# Fitting a nanobody to the helical surface of SdhE

A surface that mixes hydrophobic and charged side chains sets a binder two tasks at once: it must cover the greasy patches, and it must compensate any polar group it takes out of water. The target here, the FAD assembly factor SdhE from a Candidatus Competibacteraceae bacterium, presented such a surface, with leucines and alanines lying among charged residues on its helices.

Target sequence: MKELDLLTLGYLERHYAAASAEERQAFAELLELQDPVLMSYMVGRATPAEPITAKVVNVMRTLLNDADAS

Starting nanobody (VHH, 118 residues): QVQLVESGGGLVQAGGSLRLSCAASRSSFRILIMGWYRQAPGKQRELVADISGEGGTYYADSVKGRFTIARDNAKNTAYLQMNSLKPEDTAVYYCNAIFDGDTVRNLWGQGTQVTVSS

Structure prediction before any mutation:
């Protein structure tokens, strides 16, 4: 899914290098989700219960707001 | 169709060294991050080290100065050199790759046992 690719590649480019070990692990675990589930997190229809995972999702949501070019 | 092939584990005495390898087989995809996680019995899996396509490295505090991660870009293979091994390093080590194919995806290797005896 192109929208998810933009968010995941944007996180890798802009945030991953500064992320903690736990944030890196949470990001890797998010990539195991089915695309519809991950997309529901990105658009705010659901939020992960685990706080570290929710933090990573919140960062990725900011990339969605900043992604105006296609 | 992408698989990670791990090797290099085993039994070693404390203070010894091992080198783990992880190769991405049959991959035309761009491998963005490669790394290792480890899991000891009864514990959660934890990140040990990873390396980006640009060569940027990250190490858990518990392994800094003892482990070195490197990447062979021509072979899509990462290596984890583990020196000064301690019994606390005993775990199953799982290779992980994040790659850009049709979508960005995450893969785990089968795991390789590392046992450090005192």
């Amino acid at each position: 899914m192109k929208e998810l690719d933009l968010l995941t590649l944007g996180y890798l480019e802009r945030h991953y290098a500064a992320a903690s070990a736990e944030e890196r692990q949470a990001f890797a675990e998010l990539l195991e989700l089915q695309d519809p589930v991950l997309m529901s997190y990105m658009v705010g229809r659901a939020t992960p219960a685990e706080p570290i995972t929710a933090k990573v999702v919140n960062v990725m949501r900011t990339l969605l707001n900043d992604a105006d070019a296609s | 169709q992408v698989q990670l092939v791990e090797s290099g584990g085993g039994l070693v005495q404390a203070g010894g060294s091992l080198r783990l390898s992880c190769a991405a087989s049959r991959s035309s995809f761009r491998i963005l991050i490669m790394g290792w996680y480890r899991q000891a019995p009864g514990k959660q899996r934890e990140l040990v080290a990873d390396i980006s396509g640009e060569g940027g490295t990250y190490y858990a505090d518990s392994v800094k100065g003892r482990f070195t991660i490197a990447r062979d870009n021509a072979k899509n293979t990462a290596y984890l050199q583990m020196n000064s091994l301690k019994p606390e390093d005993t775990a199953v080590y799982y290779c992980n790759a994040i790659f850009d194919g049709d979508t960005v995806r995450n893969l785990w290797g089968q795991g390789t046992q590392v046992t450090v005896s005192s």

Residues are numbered sequentially along each chain, not by an antibody scheme. A script chose the substitutions and made them on the best nanobody so far, called the template, against which each new design was compared. All structures and binding outcomes were computational estimates, and none was measured.

1. The first design was I33Q/D50E. The nanobody's Ile33, in CDR1, had rested against the target's Leu12 and Tyr16, while its Asp50, in CDR2, had lain against that tyrosine, hydrogen-bonded to it and formed a salt bridge with target Arg24. The pair was predicted to weaken binding greatly. No reliable bound structure emerged, so lost hydrophobic contact could not be told apart from a poor fit of the longer acid.

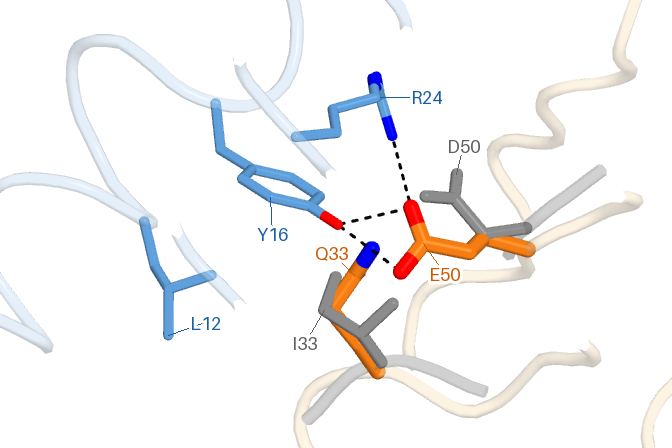
D50E and I33Q, with old side chains in gray, new ones in orange, and the target's Leu12, Tyr16 and Arg24 in blue. Here and below, any dashes link polar atoms that lie close in one sampled model; a bond that most other predictions lack is treated as absent in the text.

2. Y58F removed the hydroxyl from a CDR2 tyrosine that had contacted the target's Ala21 and Arg24 and hydrogen-bonded to the Ala21 backbone. This was expected to enhance affinity, and the design became the template. Phe58 kept both packing contacts without the hydrogen bond, while the binder's Leu32 eased away from target Leu12. The ring was probably the useful part, and the hydroxyl may not have repaid the cost of leaving water.

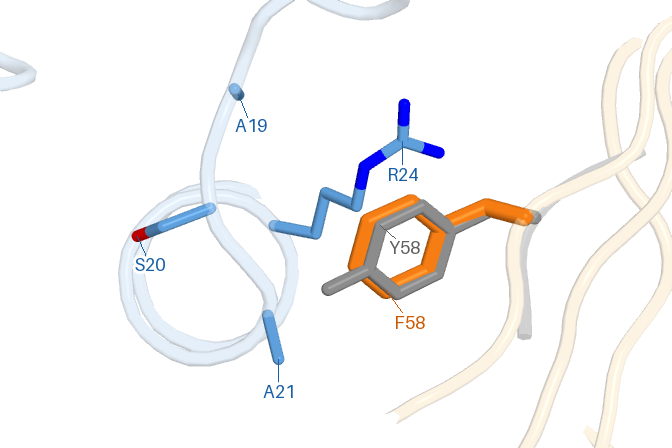
Y58F beside the target's Ala19, Ser20, Ala21 and Arg24.

3. I98D put an acid in CDR3, where the binder's Ile98 had nestled against the target's Phe27 and Leu31. A large reduction in affinity was expected, and the nanobody could not be placed with confidence. Burying a charge among hydrophobic side chains was the likely problem.

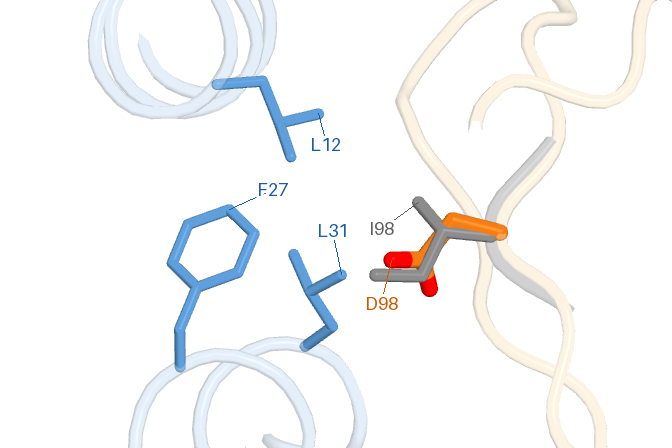
I98D, overlaid on the template's pose, with the target's Leu12, Phe27 and Leu31.

4. D100N neutralized a CDR3 aspartate that had only grazed the target's Leu9. Predicted binding was essentially unchanged, so the template stayed. Asn100 was just as peripheral, suggesting that this charge mattered little, although the binder's Ile33 lost contact with target Leu12.

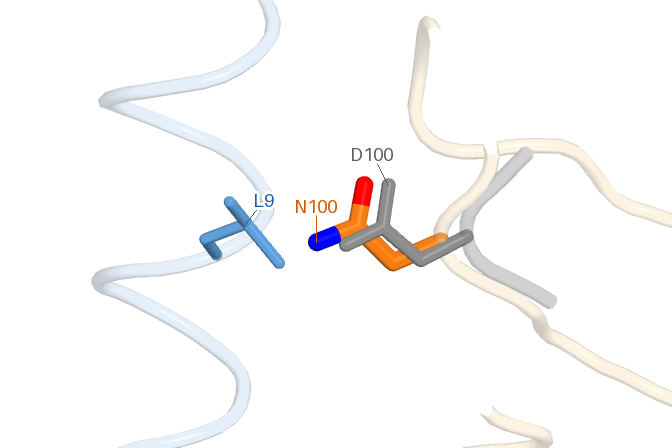
D100N near the target's Leu9.

5. F58T/T103A replaced the ring lying on the target's Ala21 and Arg24, along with a CDR3 threonine that had brushed target Met1 and Asp5. The combination was predicted to weaken binding. Thr58 touched and hydrogen-bonded to Arg24 but left Ala21, and Ala103 scarcely reached Asp5. Elsewhere, the binder's Val104 lost its backbone hydrogen bond to Asp5, while its Leu47 gained one to target Gln25. Losing the ring was a plausible cause, though this design alone could not show it.

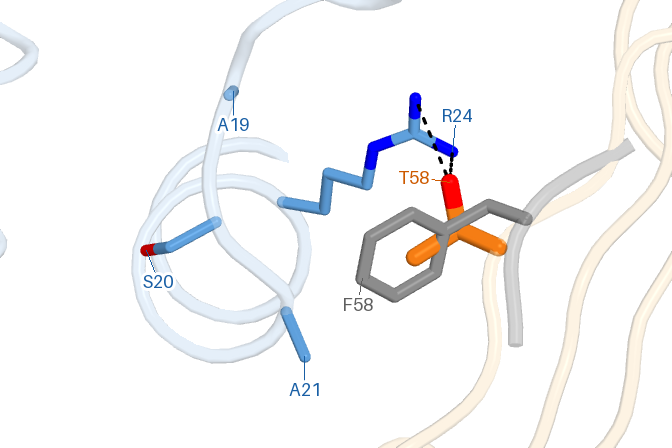
F58T with the target's Ala19, Ser20, Ala21 and Arg24.

6. In D102I, a CDR3 aspartate at the fringe of the target's Asp5 became hydrophobic. Affinity was expected to stay about level, and the substitution was not kept. Ile102 remained at the fringe, apparently with little to bury itself against, and the binder's Asn106 lost a hydrogen bond to target Glu32.

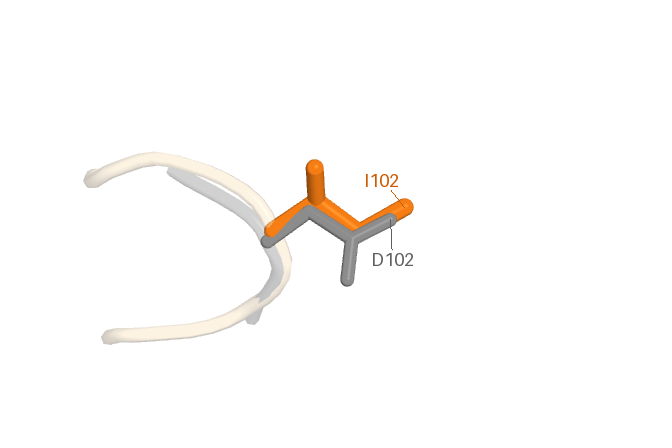
D102I, with no target residue near enough to be drawn.

7. L32F/N106G enlarged one side chain and removed another. In CDR1, Leu32 had skimmed the target's Leu9 and Leu12; in CDR3, Asn106 had contacted target Ala28 and Leu31 and hydrogen-bonded to Glu32 and the Ala28 backbone. Little change in binding was predicted, and the template stood. Phe32 settled onto Leu9 and Leu12, whereas Gly106 retained only a faint contact with Leu31. The framework gained contacts too, including a salt bridge from its Arg45 to target Glu32, so gains and losses may have cancelled.

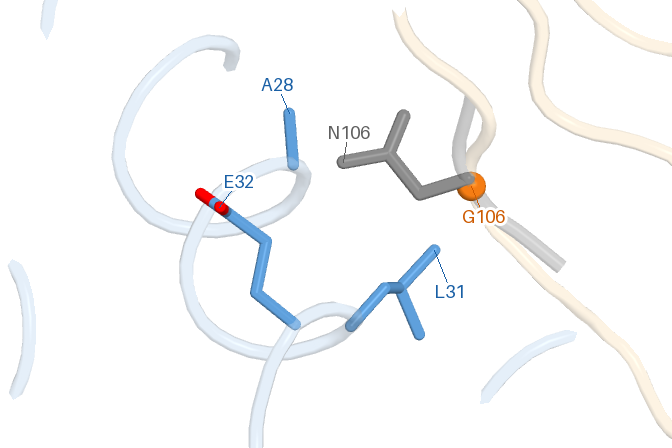
N106G beside the target's Ala28, Leu31 and Glu32.

8. F58T then appeared alone, again replacing the ring that covered the target's Ala21 and Arg24. It was expected to reduce affinity. Thr58 touched both residues and hydrogen-bonded to Arg24, but a small polar side chain probably could not stand in for a broad aromatic face. This substitution could therefore have accounted for the result of design 5 without T103A.

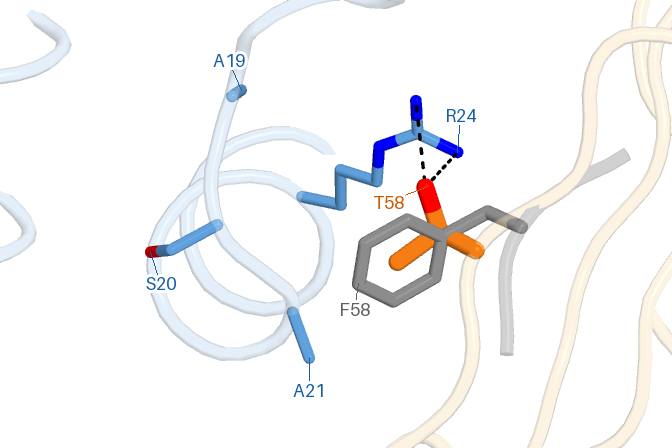
F58T among the target's Ala19, Ser20, Ala21 and Arg24.

9. D50W exchanged the aspartate that engaged the target's Tyr16 and Arg24 for tryptophan. Binding was predicted to weaken sharply, and no trustworthy complex was obtained. An indole cannot make the salt bridge, and its bulk may also have crowded the site.

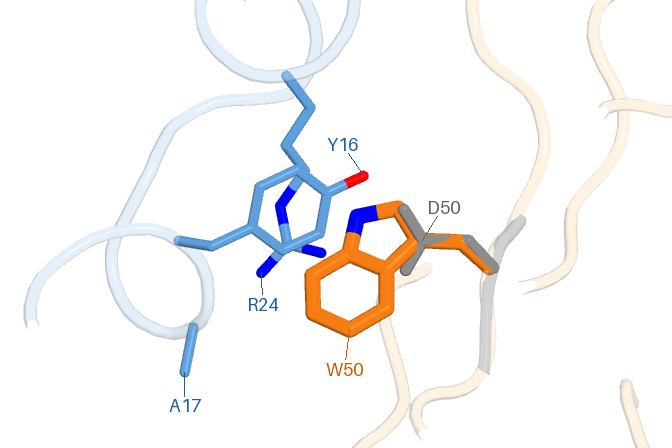
D50W, superimposed on the template's pose, with the target's Tyr16, Ala17 and Arg24.

10. D50Y/T103N altered the same partner of target Tyr16 and Arg24, plus the threonine loosely adjoining target Met1 and Asp5. This design was expected to reduce affinity severely. Its binding geometry was uncertain and neither substitution was isolated, but the resemblance to D50W pointed toward the loss of the small acid.

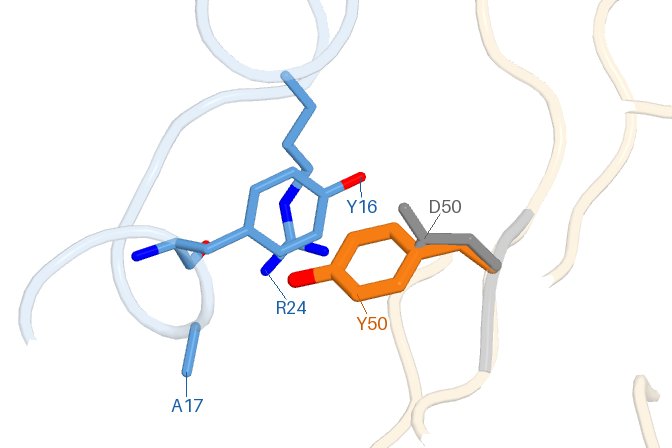
D50Y, placed on the template's pose, near the target's Tyr16, Ala17 and Arg24.

11. L32I/T103Y changed two lightly engaged binder residues, Leu32 near the target's Leu9 and Leu12, and Thr103 near its Met1 and Asp5. The prediction was for similar binding, and neither substitution was carried forward. Ile32 made firmer contact with Leu12 as the neighboring Ile33 lost its own, perhaps an even trade. Tyr103 stayed marginal despite its size.

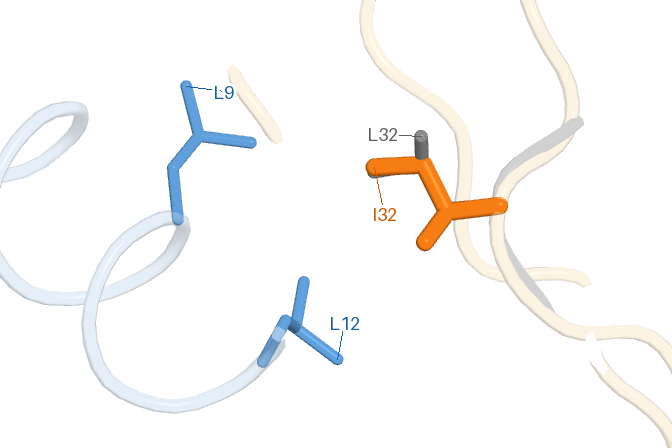
L32I with the target's Leu9 and Leu12.

12. R105E/N106Q reversed one CDR3 charge and lengthened the adjacent amide. Arg105 had made no lasting contact with SdhE, whereas Asn106 had engaged the target's Ala28, Leu31 and Glu32. Together they were predicted to strengthen binding, and both joined Y58F in the template. Glu105 also lacked a stable partner, and Gln106 kept the Ala28 backbone hydrogen bond and the packing against Ala28 and Leu31, without the bond to Glu32. Among other shifts, the binder's Leu32 regained target Leu12, and its Leu47 took over from Arg45 in hydrogen-bonding to target Gln25. A subtle reseating may have helped, but the contacts offered no clear explanation, and neither substitution could be credited alone.

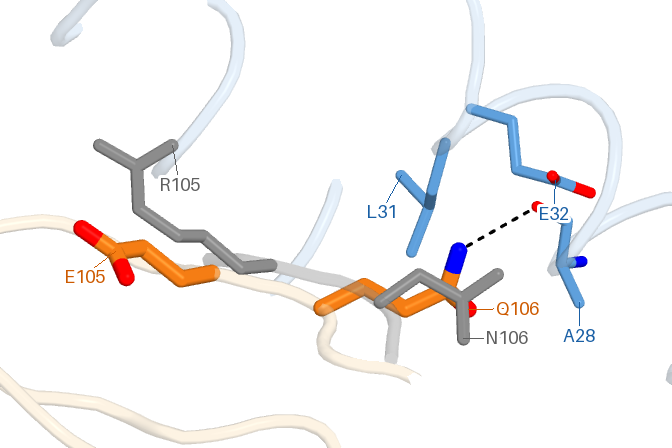
N106Q and R105E, shown with the target's Ala28, Leu31 and Glu32.

13. F58Q substituted a flexible amide for the ring resting on the target's Ala21 and Arg24. It was expected to reduce affinity greatly. Gln58 still touched both and added a hydrogen bond to the backbone of target Ala19. Once more a polar group seemed a poor replacement for the ring, although the contacts did not explain the size of the drop.

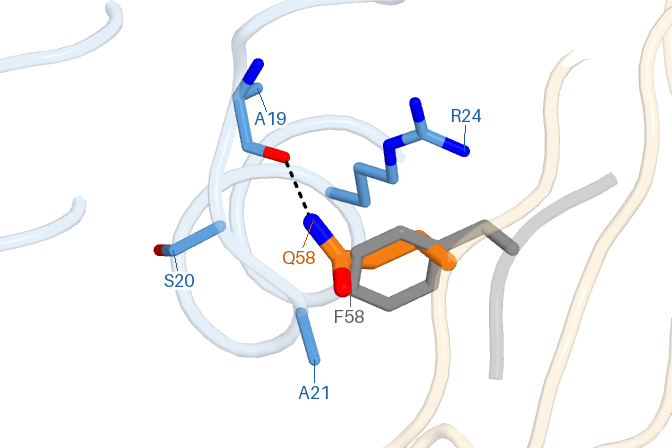
F58Q next to the target's Ala19, Ser20, Ala21 and Arg24.

14. With D50I, a branched hydrocarbon replaced the carboxylate that bonded to the target's Tyr16 and Arg24. Much weaker binding was predicted, with no dependable bound arrangement. Isoleucine is smaller than tryptophan, so the result suggested that the missing polar interactions mattered in addition to any crowding.

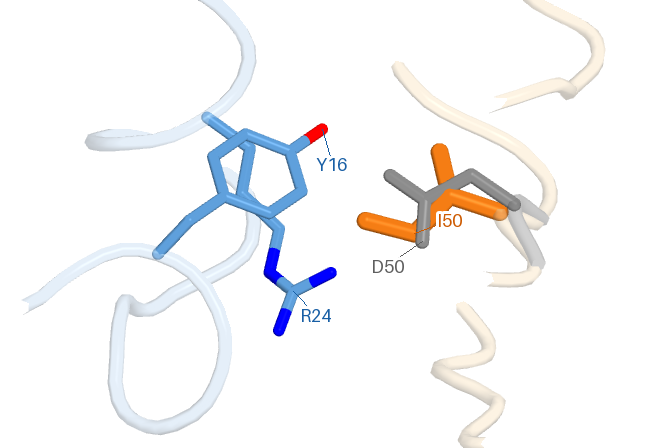
D50I, overlaid on the template's pose, with the target's Tyr16 and Arg24.

15. D50N/F58V changed two binder residues that met the target's Arg24: the aspartate that also held target Tyr16, and the ring that also covered target Ala21. The pair was predicted to weaken binding drastically, and the complex could not be modelled reliably. Asparagine lacks the charge and valine the aromatic surface, so either or both could have been responsible.

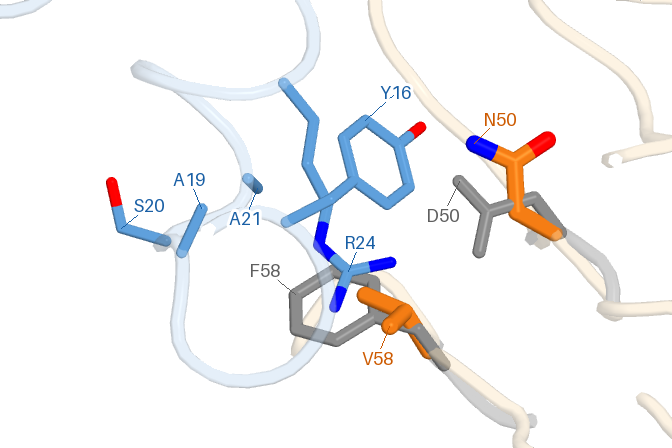
F58V and D50N, set on the template's pose, with target residues including Tyr16, Ala21 and Arg24.

16. D50E/Q106T lengthened the acid facing the target's Tyr16 and Arg24 and shortened the residue lying on its Ala28 and Leu31. A steep reduction in affinity was expected. Glu50 nevertheless preserved the aspartate's interactions, while Thr106 lost the Ala28 hydrogen bond and sat against target Leu31 and Glu32. The binder's Leu32 and Ile33 both came off target Leu12. The longer acid may have displaced CDR1, but the change at position 106 could equally have contributed.

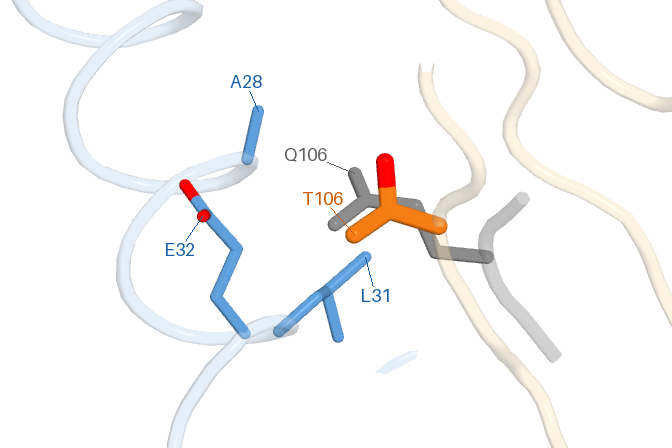
Q106T beside the target's Ala28, Leu31 and Glu32.

17. F58Y/I98V restored the hydroxyl to the ring on target Ala21 and Arg24 and trimmed Ile98, which in this template contacted target Leu12 and Leu31. The design was predicted to weaken binding. Tyr58 recovered its hydrogen bond to the Ala21 backbone, and Val98 hardly reached either leucine. Design 2 had already favored phenylalanine over tyrosine, and looser packing at position 98 may have added to the cost.

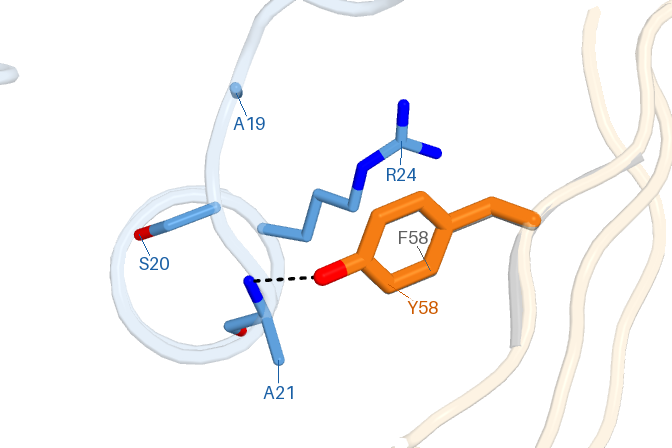
F58Y with the target's Ala19, Ser20, Ala21 and Arg24.

The best design overall was design 12, carrying Y58F/R105E/N106Q. Its interface was modelled with confidence, and it was predicted to bind far more strongly than the starting nanobody.

Final sequence: QVQLVESGGGLVQAGGSLRLSCAASRSSFRILIMGWYRQAPGKQRELVADISGEGGTFYADSVKGRFTIARDNAKNTAYLQMNSLKPEDTAVYYCNAIFDGDTVEQLWGQGTQVTVSS

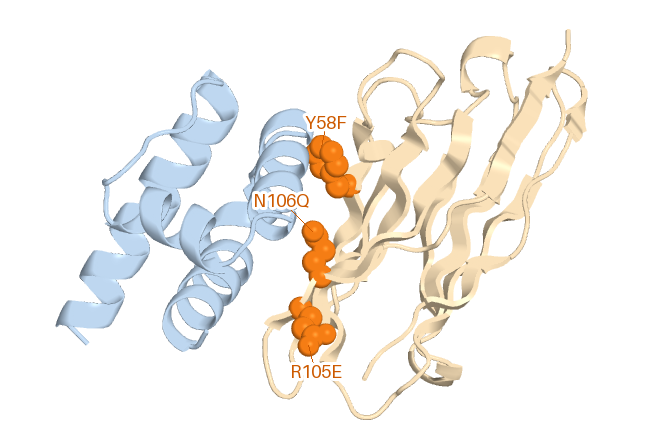
The whole final complex, with SdhE in pale blue, the nanobody in pale orange and the Y58F, R105E and N106Q side chains as orange spheres.

For this target, the predictions favored a short acid at binder position 50, paired with the target's Tyr16 and Arg24. Every design that replaced Asp50 fared far worse, although only tryptophan and isoleucine were tried alone. At binder position 58 they favored a plain aromatic ring over target Ala21 and Arg24: tyrosine, threonine and glutamine each made a hydrogen bond there, yet all trailed phenylalanine.

In CDR3, they favored a hydrophobic residue at position 98 large enough to reach the target's Leu12 and Leu31, and Glu105 with Gln106 as a pair. The best model also used the binder's Ile33 to cover target Leu12 and Tyr16, and its Val104 to meet target Asp5, Thr8 and Leu9. Framework residues Tyr37, Arg45, Leu47 and Trp108 completed the interface, though they and Val104 were never varied. Designs altering the peripheral binder positions 32, 100, 102 and 103 brought no predicted gain. Above all, the predictions favored avoiding bulky or uncharged replacements for Asp50, an acid in the hydrophobic patch at position 98, and any trade of the ring at position 58 for a hydrogen bond.